# Design review: a helical minibinder for a SPOR domain

A tryptophan on a beta strand, with its broad ring and hydrogen-bonding nitrogen, was the most distinctive residue of the site on this target, a SPOR domain-containing protein from Hyphomicrobiales.

Target sequence: MKAEKAAVPKAKDDQTASINSSNGALGYVAVLSSQKTRVDALKAFADAQQKHPDVLGTKTPDVQEANLGDKGMWYRAVVGPPGSREAAANLCGQLKSAGYNGCWVSAY

Starting minibinder, 76 residues: DDREELRVYMEQVMEDLRRERRREPDAREFAELARENFDNATDYLRERGRERGLPRAAEEIVRQFERDYREVLRAQ

Predicted structure:
Amino acid sequence: MKAEKAAVPKAKDDQTASINSSNGALGYVAVLSSQKTRVDALKAFADAQQKHPDVLGTKTPDVQEANLGDKGMWYRAVVGPPGSREAAANLCGQLKSAGYNGCWVSAY
Amino acid sequence: DDREELRVYMEQVMEDLRRERRREPDAREFAELARENFDNATDYLRERGRERGLPRAAEEIVRQFERDYREVLRAQ
Repeated sequence: MKAEKAAVPKAKDDQTASINSSNGALGYVAVLSSQKTRVDALKAFADAQQKHPDVLGTKTPDVQEANLGDKGMWYRAVVGPPGSREAAANLCGQLKSAGYNGCWVSAY
Repeated sequence: DDREELRVYMEQVMEDLRRERRREPDAREFAELARENFDNATDYLRERGRERGLPRAAEEIVRQFERDYREVLRAQ
């Protein structure tokens, strides 16, 4: 059952390999920013989308929760849906070319 | 506290970048990635009126990450 070696048991192993996801869904996302509330993450996505409609205008926001223990819950503004690592990296490159710095790739 | 939020933000970025890459970046590469991502983090706080002192704090945080990372590389 070990969702994988020390990695992901049932829903997901929240402290392990970032490339594993729950059943049947493997993928990577471009992360635009990480915020302290879900609302702030959605606002960050909307702001980036408004500033860079050529890159993000058709993209769907999603929020990835990150439980950092003593550092609290963080909410990442990610571009859905998850896809290949290369697709996420390409999107971050497009955003950087358009003037949006700070995009990074994370396992979904 | 805005400074602690920036530090935790940057720690998330750098941990994910280490996990995503197949090779360990050197300290300069690490610091460059941190600087690129710091601008995005401070822009959001700036819009909320919480930006006083942030550029200096950000530079201090990035220098601290670069210095600490060089120590890790030397210990290897």

All structures and binding effects described here were computed, and none was measured. Every mutation was made in the binder, and each mutant was compared with the working design, the best one up to that point.

## 1. Glu5Phe, Asp16Asn and Asn40Phe

Together, Glu5Phe, Asp16Asn and Asn40Phe were expected to weaken binding, and they were dropped. Binder Glu5 had rested on target Trp74, while binder Asn40 had hydrogen-bonded to target Tyr100 and the Leu32 backbone. Binder Asp16 had formed a salt bridge with target Arg76 and hydrogen bonds with Trp104 and Ser106. The mutant could not be placed reliably. Lost polar pairing was a plausible cause, though no single mutation could be blamed.

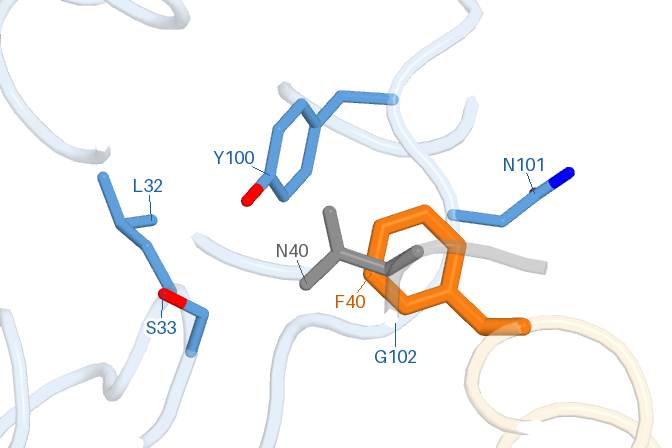
Asn40Phe is overlaid on the earlier pose, with the old side chain gray, the new one orange and target residues, including Leu32 and Tyr100, blue. Only one of the repeated predictions is pictured each time, with dashes for its possible hydrogen bonds; only those that persist from model to model count as bonds in the text.

## 2. Glu20Val and Arg48Asn

If Glu20Val and Arg48Asn were made, the binder was predicted to bind far worse. Both removed salt bridges, from binder Glu20 to target Arg85 and from binder Arg48 to target Asp40, which neutral side chains could not replace. No dependable complex emerged, and the starting design stayed.

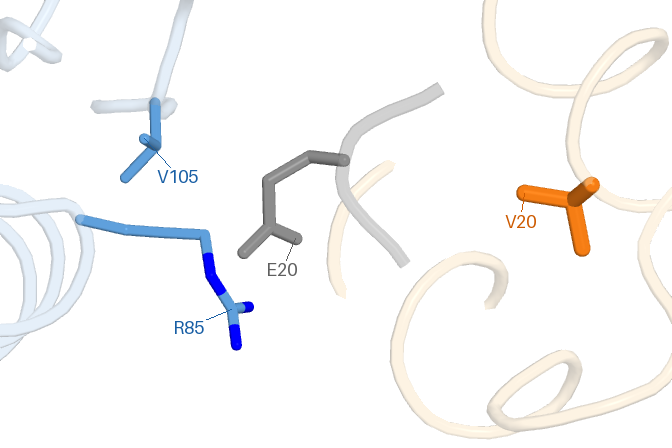
Glu20Val is overlaid on the earlier pose beside target Arg85 and Val105.

## 3. Glu20Ile

For Glu20Ile alone, the predicted outcome was a large loss of affinity. The glutamate, on the first helix, had lain against target Val105 while pairing with Arg85. Isoleucine left the binder without a convincing placement and was discarded. Either the missing charge or branching close to the backbone, which isoleucine shares with valine, may have been responsible.

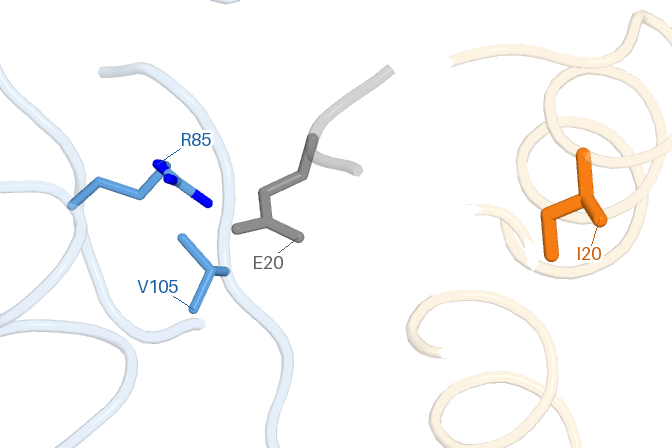
Glu20Ile is superimposed on the earlier pose near target Arg85 and Val105.

## 4. Asn37Phe

Given Asn37Phe, the model expected essentially unaltered binding. This second-helix position exchanged contact with target Gly102 for Val105 as the binder shifted. Binder Tyr9 left target Ser33 and Ser34 and hydrogen-bonded to the Gly102 backbone. Gains and losses apparently balanced, and the mutation was not kept.

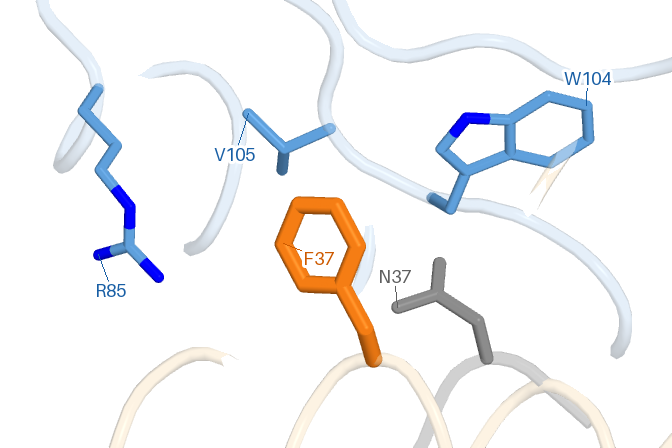
Asn37Phe appears with target Arg85, Trp104 and Val105, the old binder overlaid on the new pose.

## 5. Tyr9Gln, Leu17Ile and Asn37Gln

Relative to the working design, the mutant with Tyr9Gln, Leu17Ile and Asn37Gln was predicted to bind about the same. Binder Gln9 only grazed target Gly102 and Trp104, whereas tyrosine had nestled against Ser33, Ser34, Trp74 and Trp104. Binder position 17 lost its faint contact with target Trp104. In the shifted complex, binder Gln37 hydrogen-bonded to the target's Val105 backbone, perhaps compensating. None was retained.

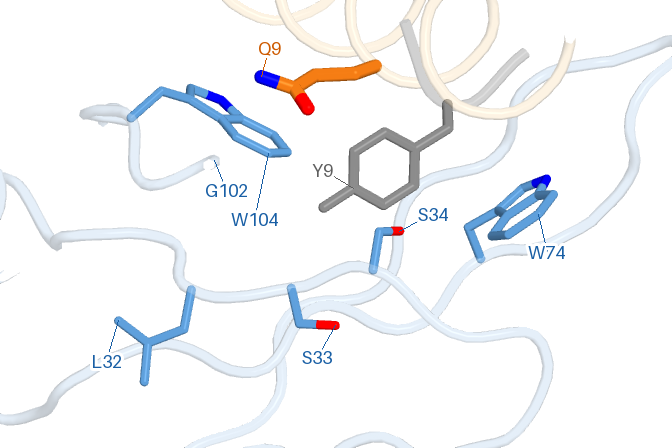
Tyr9Gln is shown among target Ser33, Ser34, Trp74, Gly102 and Trp104.

## 6. Val8Ala and Glu20Leu

Val8Ala with Glu20Leu was expected to improve binding, and this mutant became the working design. On the first helix, Ala8 kept valine's contact with target Trp74 but not with Lys71. Binder Leu20 settled against target Tyr28 and Ala107, away from the glutamate's partners, Arg85 and Val105.

The binder moved too: its Tyr9 switched its hydrogen bond from the backbone of target Ser34 to that of Gly102, and its Gln12 reached target Trp104. A smaller residue at 8 and a helix-friendly hydrophobe at 20 may have suited this new seating, although their contributions were not separated.

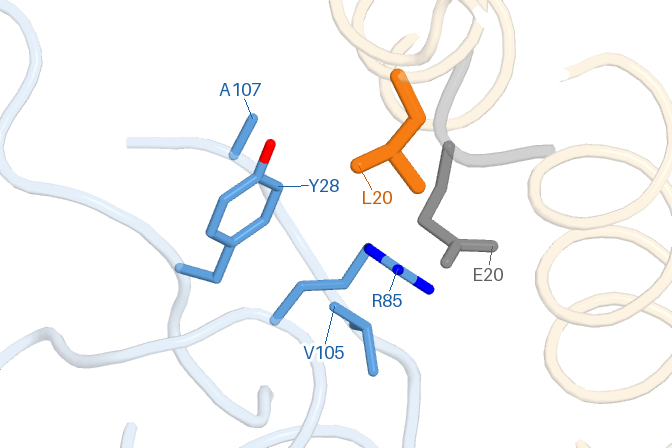
Glu20Leu is shown with target Tyr28, Arg85, Val105 and Ala107.

## 7. Arg7Glu

With Arg7Glu in place, the binder was predicted to bind better, and the mutation was carried forward. The first-helix arginine had made no lasting contact, and glutamate only brushed target Lys71. Because charges interact at a distance, replacing a positive group with a negative one near that lysine plausibly helped.

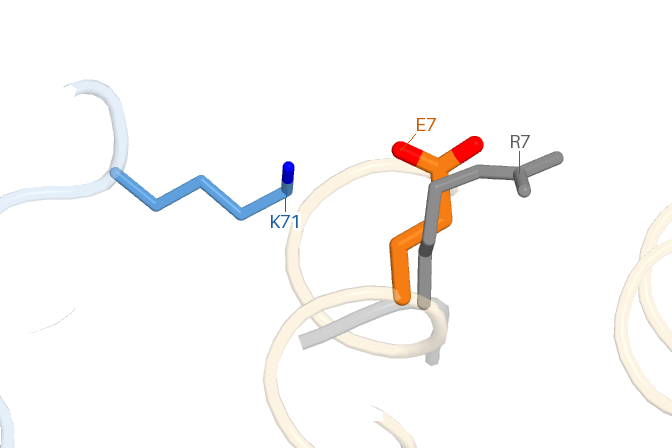
Arg7Glu is shown near target Lys71.

## 8. Tyr44His

Tyr44His brought a predicted loss of affinity and was set aside. On the second helix, tyrosine had lain over target Asn101 and Gly102. Histidine kept those contacts and added a hydrogen bond to the Asn101 backbone, so the contacts alone did not explain the loss. The larger ring may have covered this loop better.

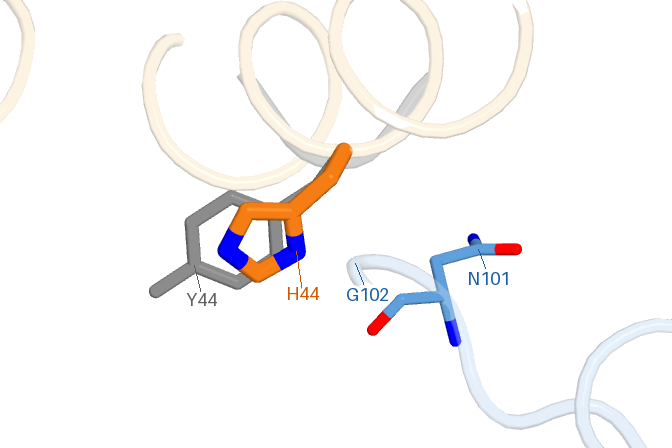
Tyr44His appears beside target Asn101 and Gly102.

## 9. Ala8Trp

Given Ala8Trp, the model expected greatly diminished binding. Alanine had sat directly against target Trp74, and no trustworthy arrangement was found with tryptophan. The bulky ring probably lacked room between the helix and the target. Alanine stayed.

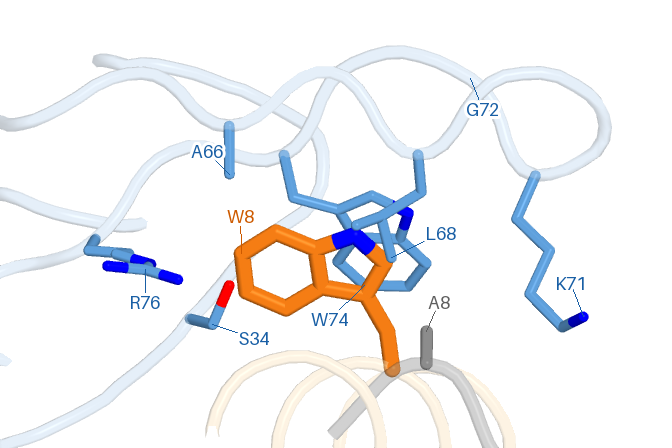
Ala8Trp is overlaid on the earlier pose among target Leu68, Lys71, Trp74 and Arg76.

## 10. Ala8Val, Arg23Asp and Glu29Ser

Compared with the working design, the combination of Ala8Val, Arg23Asp and Glu29Ser was predicted to bind far worse and was rejected. Binder Ala8 had touched target Trp74, binder Arg23 had leaned on target Leu26 and Ala107, and binder Glu29 had formed a salt bridge with target Arg85. The mutant's placement was uncertain. Crowding at 8, charge reversal at 23 or the missing bridge could each have contributed.

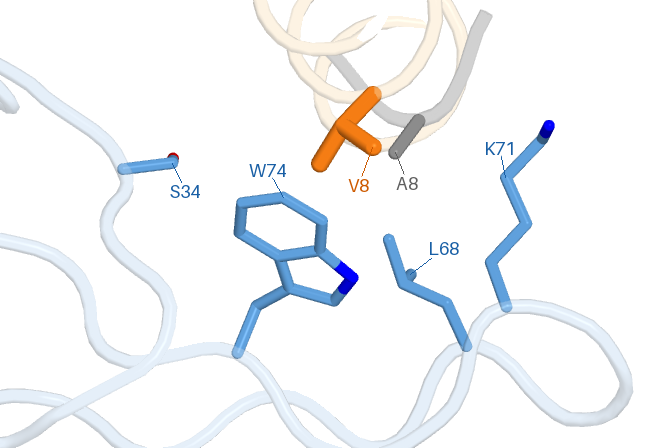
Ala8Val is shown with target Ser34, Leu68, Lys71 and Trp74.

## 11. Glu11Leu

Glu11Leu was expected to leave binding about as it was, and it was not adopted. Leucine preserved this first-helix contact with target Lys71 but gave up the salt bridge, and binder Glu4 lost touch with that lysine. Meanwhile, binder Arg19 no longer sat near the like-charged target Arg76. Either the bridge was worth little or reduced repulsion offset its loss.

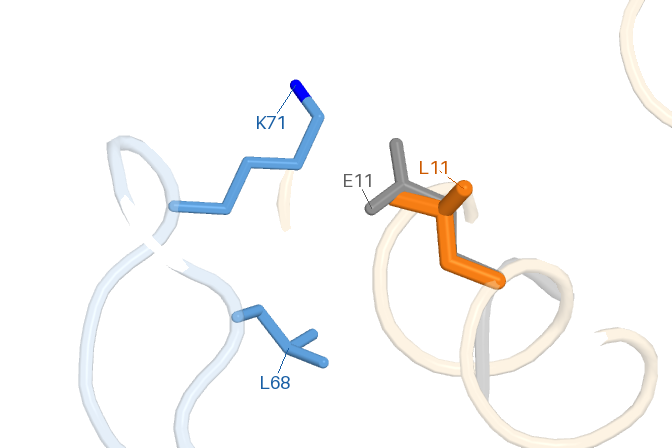
Glu11Leu appears next to target Leu68 and Lys71.

## 12. Gln12Asp

If Gln12Asp was made, the binder was predicted to bind worse, so glutamine remained. From the middle of the first helix, it had hydrogen-bonded to target Ser34 and Arg76 while resting against Leu68 and Trp104. Aspartate kept these partners and made a salt bridge with Arg76. Stripping water from a shorter, charged group among hydrophobic neighbors may have cost more than the bridge returned.

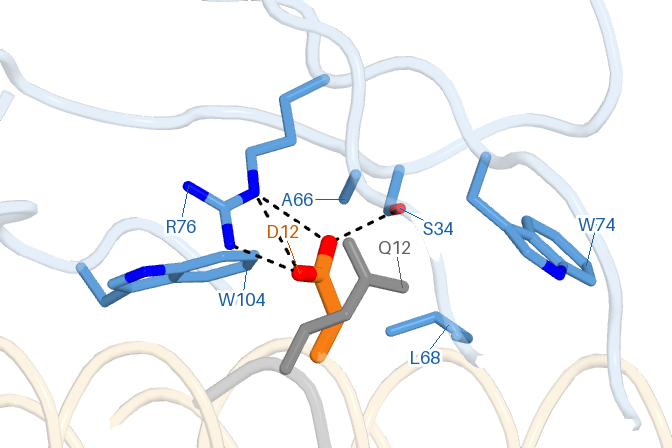
Gln12Asp is shown among target Ser34, Leu68, Arg76 and Trp104.

## 13. Glu7Asn and Asn40Gly

For Glu7Asn with Asn40Gly, the predicted outcome was a large loss of affinity, and neither was kept. Binder Asn7 still skimmed target Lys71, now without a complementary charge. Binder Gly40 lost asparagine's hydrogen bond to the target's Cys103 backbone, and its flexibility may also have loosened the second helix. The two effects could not be told apart.

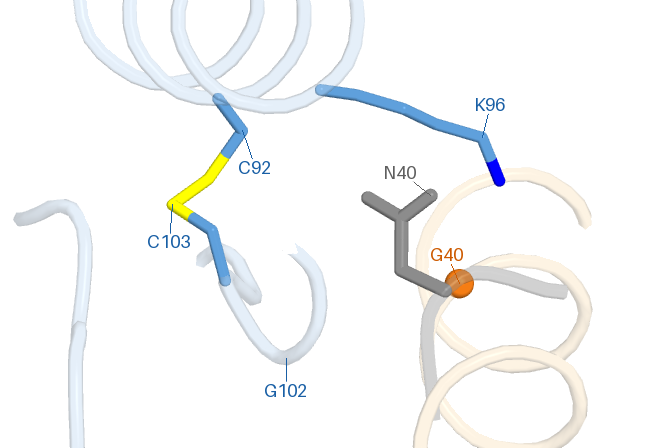
Asn40Gly is shown with target Cys92, Lys96, Gly102 and Cys103.

## 14. Glu7Lys, Arg23Tyr and Tyr44His

Given Glu7Lys, Arg23Tyr and Tyr44His, the model expected sharply diminished binding, and the working design stood. Binder Lys7 made no stable contact, and the bridge from binder Glu11 to target Lys71 disappeared, consistent with an unwelcome positive charge nearby. Binder Tyr23 touched target Ala107 but not Leu26. Binder His44 again bonded to the target's Asn101 backbone. It had been unfavorable alone, and the other mutations likely deepened the loss.

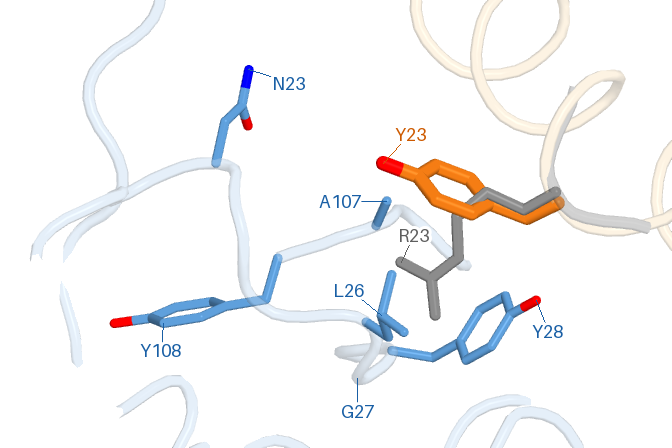
Arg23Tyr appears near target Leu26, Tyr28, Ala107 and Tyr108.

## 15. Arg23Val

Relative to the working design, the Arg23Val mutant was predicted to bind about equally well. At the end of the first helix, arginine's packing against target Leu26 and Ala107 gave way to glancing contact with Tyr28 and Ala107. That packing therefore seemed dispensable, though arginine was retained.

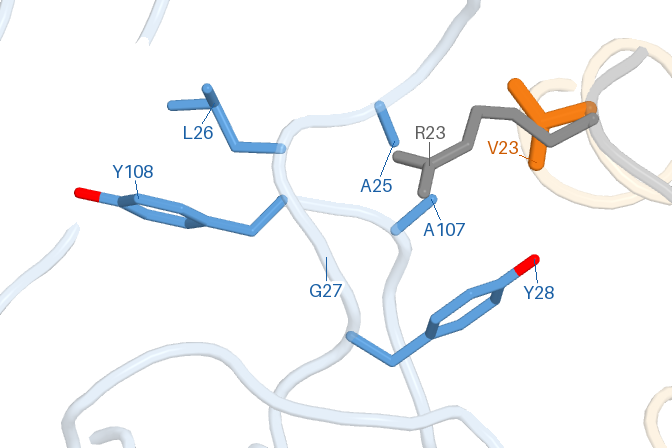
Arg23Val is shown beside target Leu26, Tyr28 and Ala107.

## 16. Leu20His, Asp43Ala and Glu47Asp

Leu20His, Asp43Ala and Glu47Asp were together expected to weaken binding, and the mutant was dropped. Binder His20 still met target Tyr28 and Ala107, and binder Asp47 still hydrogen-bonded to target Asn101. Binder Ala43 lost the salt bridge to target Lys96 and scarcely reached Asn101. That was the most visible change, but greater polarity at 20 or shorter reach at 47 could also have mattered.

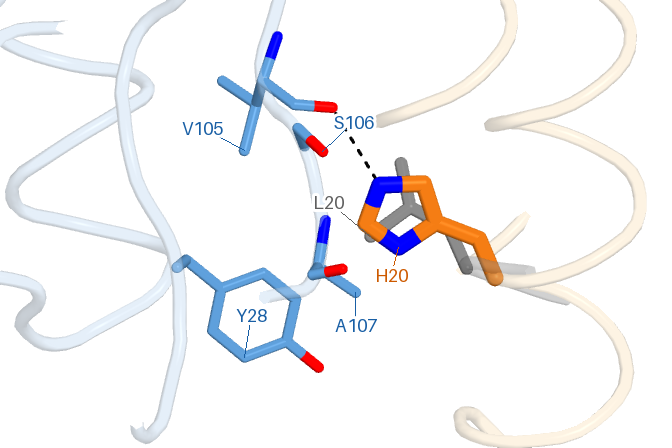
Leu20His is shown with target Tyr28, Val105, Ser106 and Ala107.

## 17. Asn37Trp

With Asn37Trp, the binder was predicted to bind worse, and asparagine stayed. It had fitted against target Trp104 and Val105 and hydrogen-bonded to the Val105 backbone. Tryptophan kept only the packing against Val105. Binder Leu20 also lost its contacts, and binder Glu29 its bridge to target Arg85, suggesting that the large ring pried the surfaces apart.

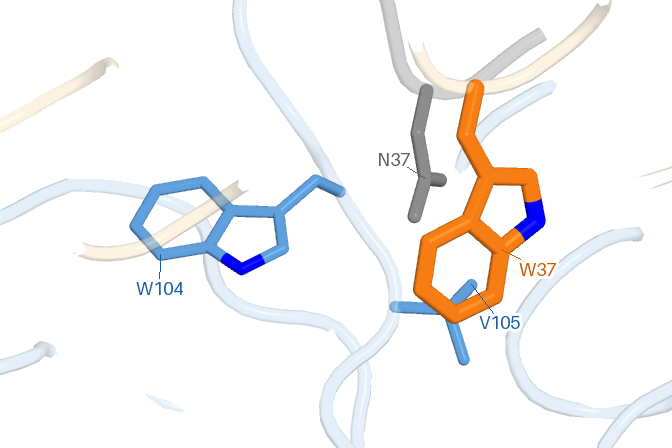
Asn37Trp appears beside target Trp104 and Val105.

## 18. Leu17Ile, Arg21Ala and Asp43Ala

Leu17Ile, Arg21Ala and Asp43Ala gave a predicted gain of affinity, and all three entered the working design. First-helix positions 17 and 21 had no persistent target contact before or after. Binder Ala43 gave up the bridge to target Lys96, and binder Leu20 lost contact with target Ala107. The contacts did not explain the gain.

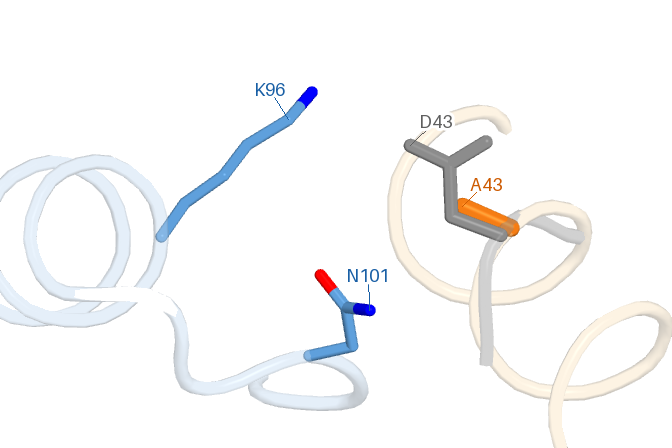
Asp43Ala is shown with target Lys96 and Asn101.

## 19. Phe65Met

Given Phe65Met, the model expected improved binding, and the mutation was kept. Neither side chain at this third-helix position made steady contact with the target. Any benefit was presumably indirect, perhaps through flexible methionine adjusting how the helices packed together.

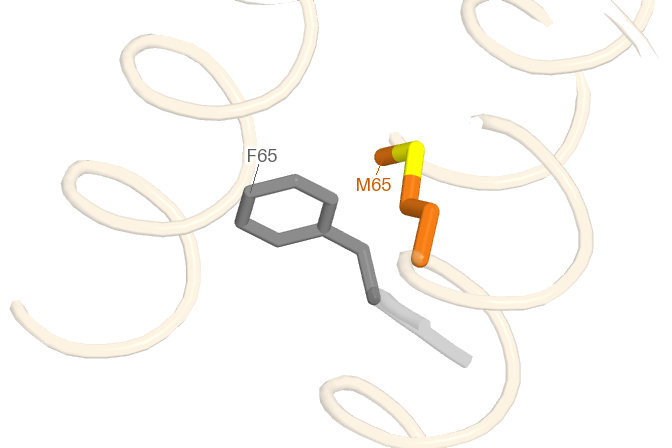
Phe65Met is shown with no target residue near enough to draw.

## What the predictions favored

The best design combined Arg7Glu, Val8Ala, Leu17Ile, Glu20Leu, Arg21Ala, Asp43Ala and Phe65Met. It was predicted to bind far better than the starting design, with a confidently modelled interface.

Final sequence: DDREELEAYMEQVMEDIRRLARREPDAREFAELARENFDNATAYLRERGRERGLPRAAEEIVRQMERDYREVLRAQ

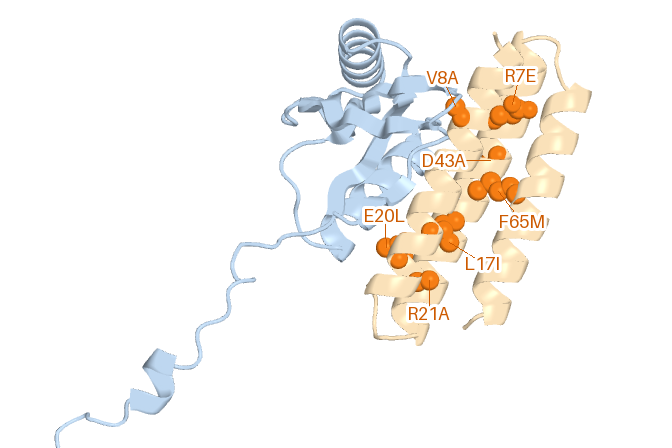
The final complex is shown with the target pale blue, the binder pale orange and side chains that differ from the start as orange spheres.

The predictions favored a first helix that surrounded target Trp104 with binder Tyr9, Gln12, Val13 and Asp16. Facing target Arg76, they preferred a neutral amide at binder position 12, alongside an acid at 16 that was never tested alone. They also favored a small residue at 8 against target Trp74, paired with leucine at 20 against target Tyr28, and a negative charge at 7 near target Lys71.

On the second helix, the favored arrangement used Asn37 and Asn40 to hydrogen-bond to the target backbone at Val105 and Cys103. Binder Tyr44 covered target Asn101 and Gly102, and binder Glu29 paired with target Arg85. Away from the interface, methionine was preferred at 65, while positions 11 and 23 each tolerated a hydrophobic replacement.

The predictions argued against tryptophan at binder position 8 or 37, aspartate at 12, histidine at 44 and, in the starting design, isoleucine at 20. Valine at 20, lysine at 7 and glycine at 40 were suspect, though tried only in combinations. An added salt bridge or hydrogen bond did not by itself ensure better predicted binding.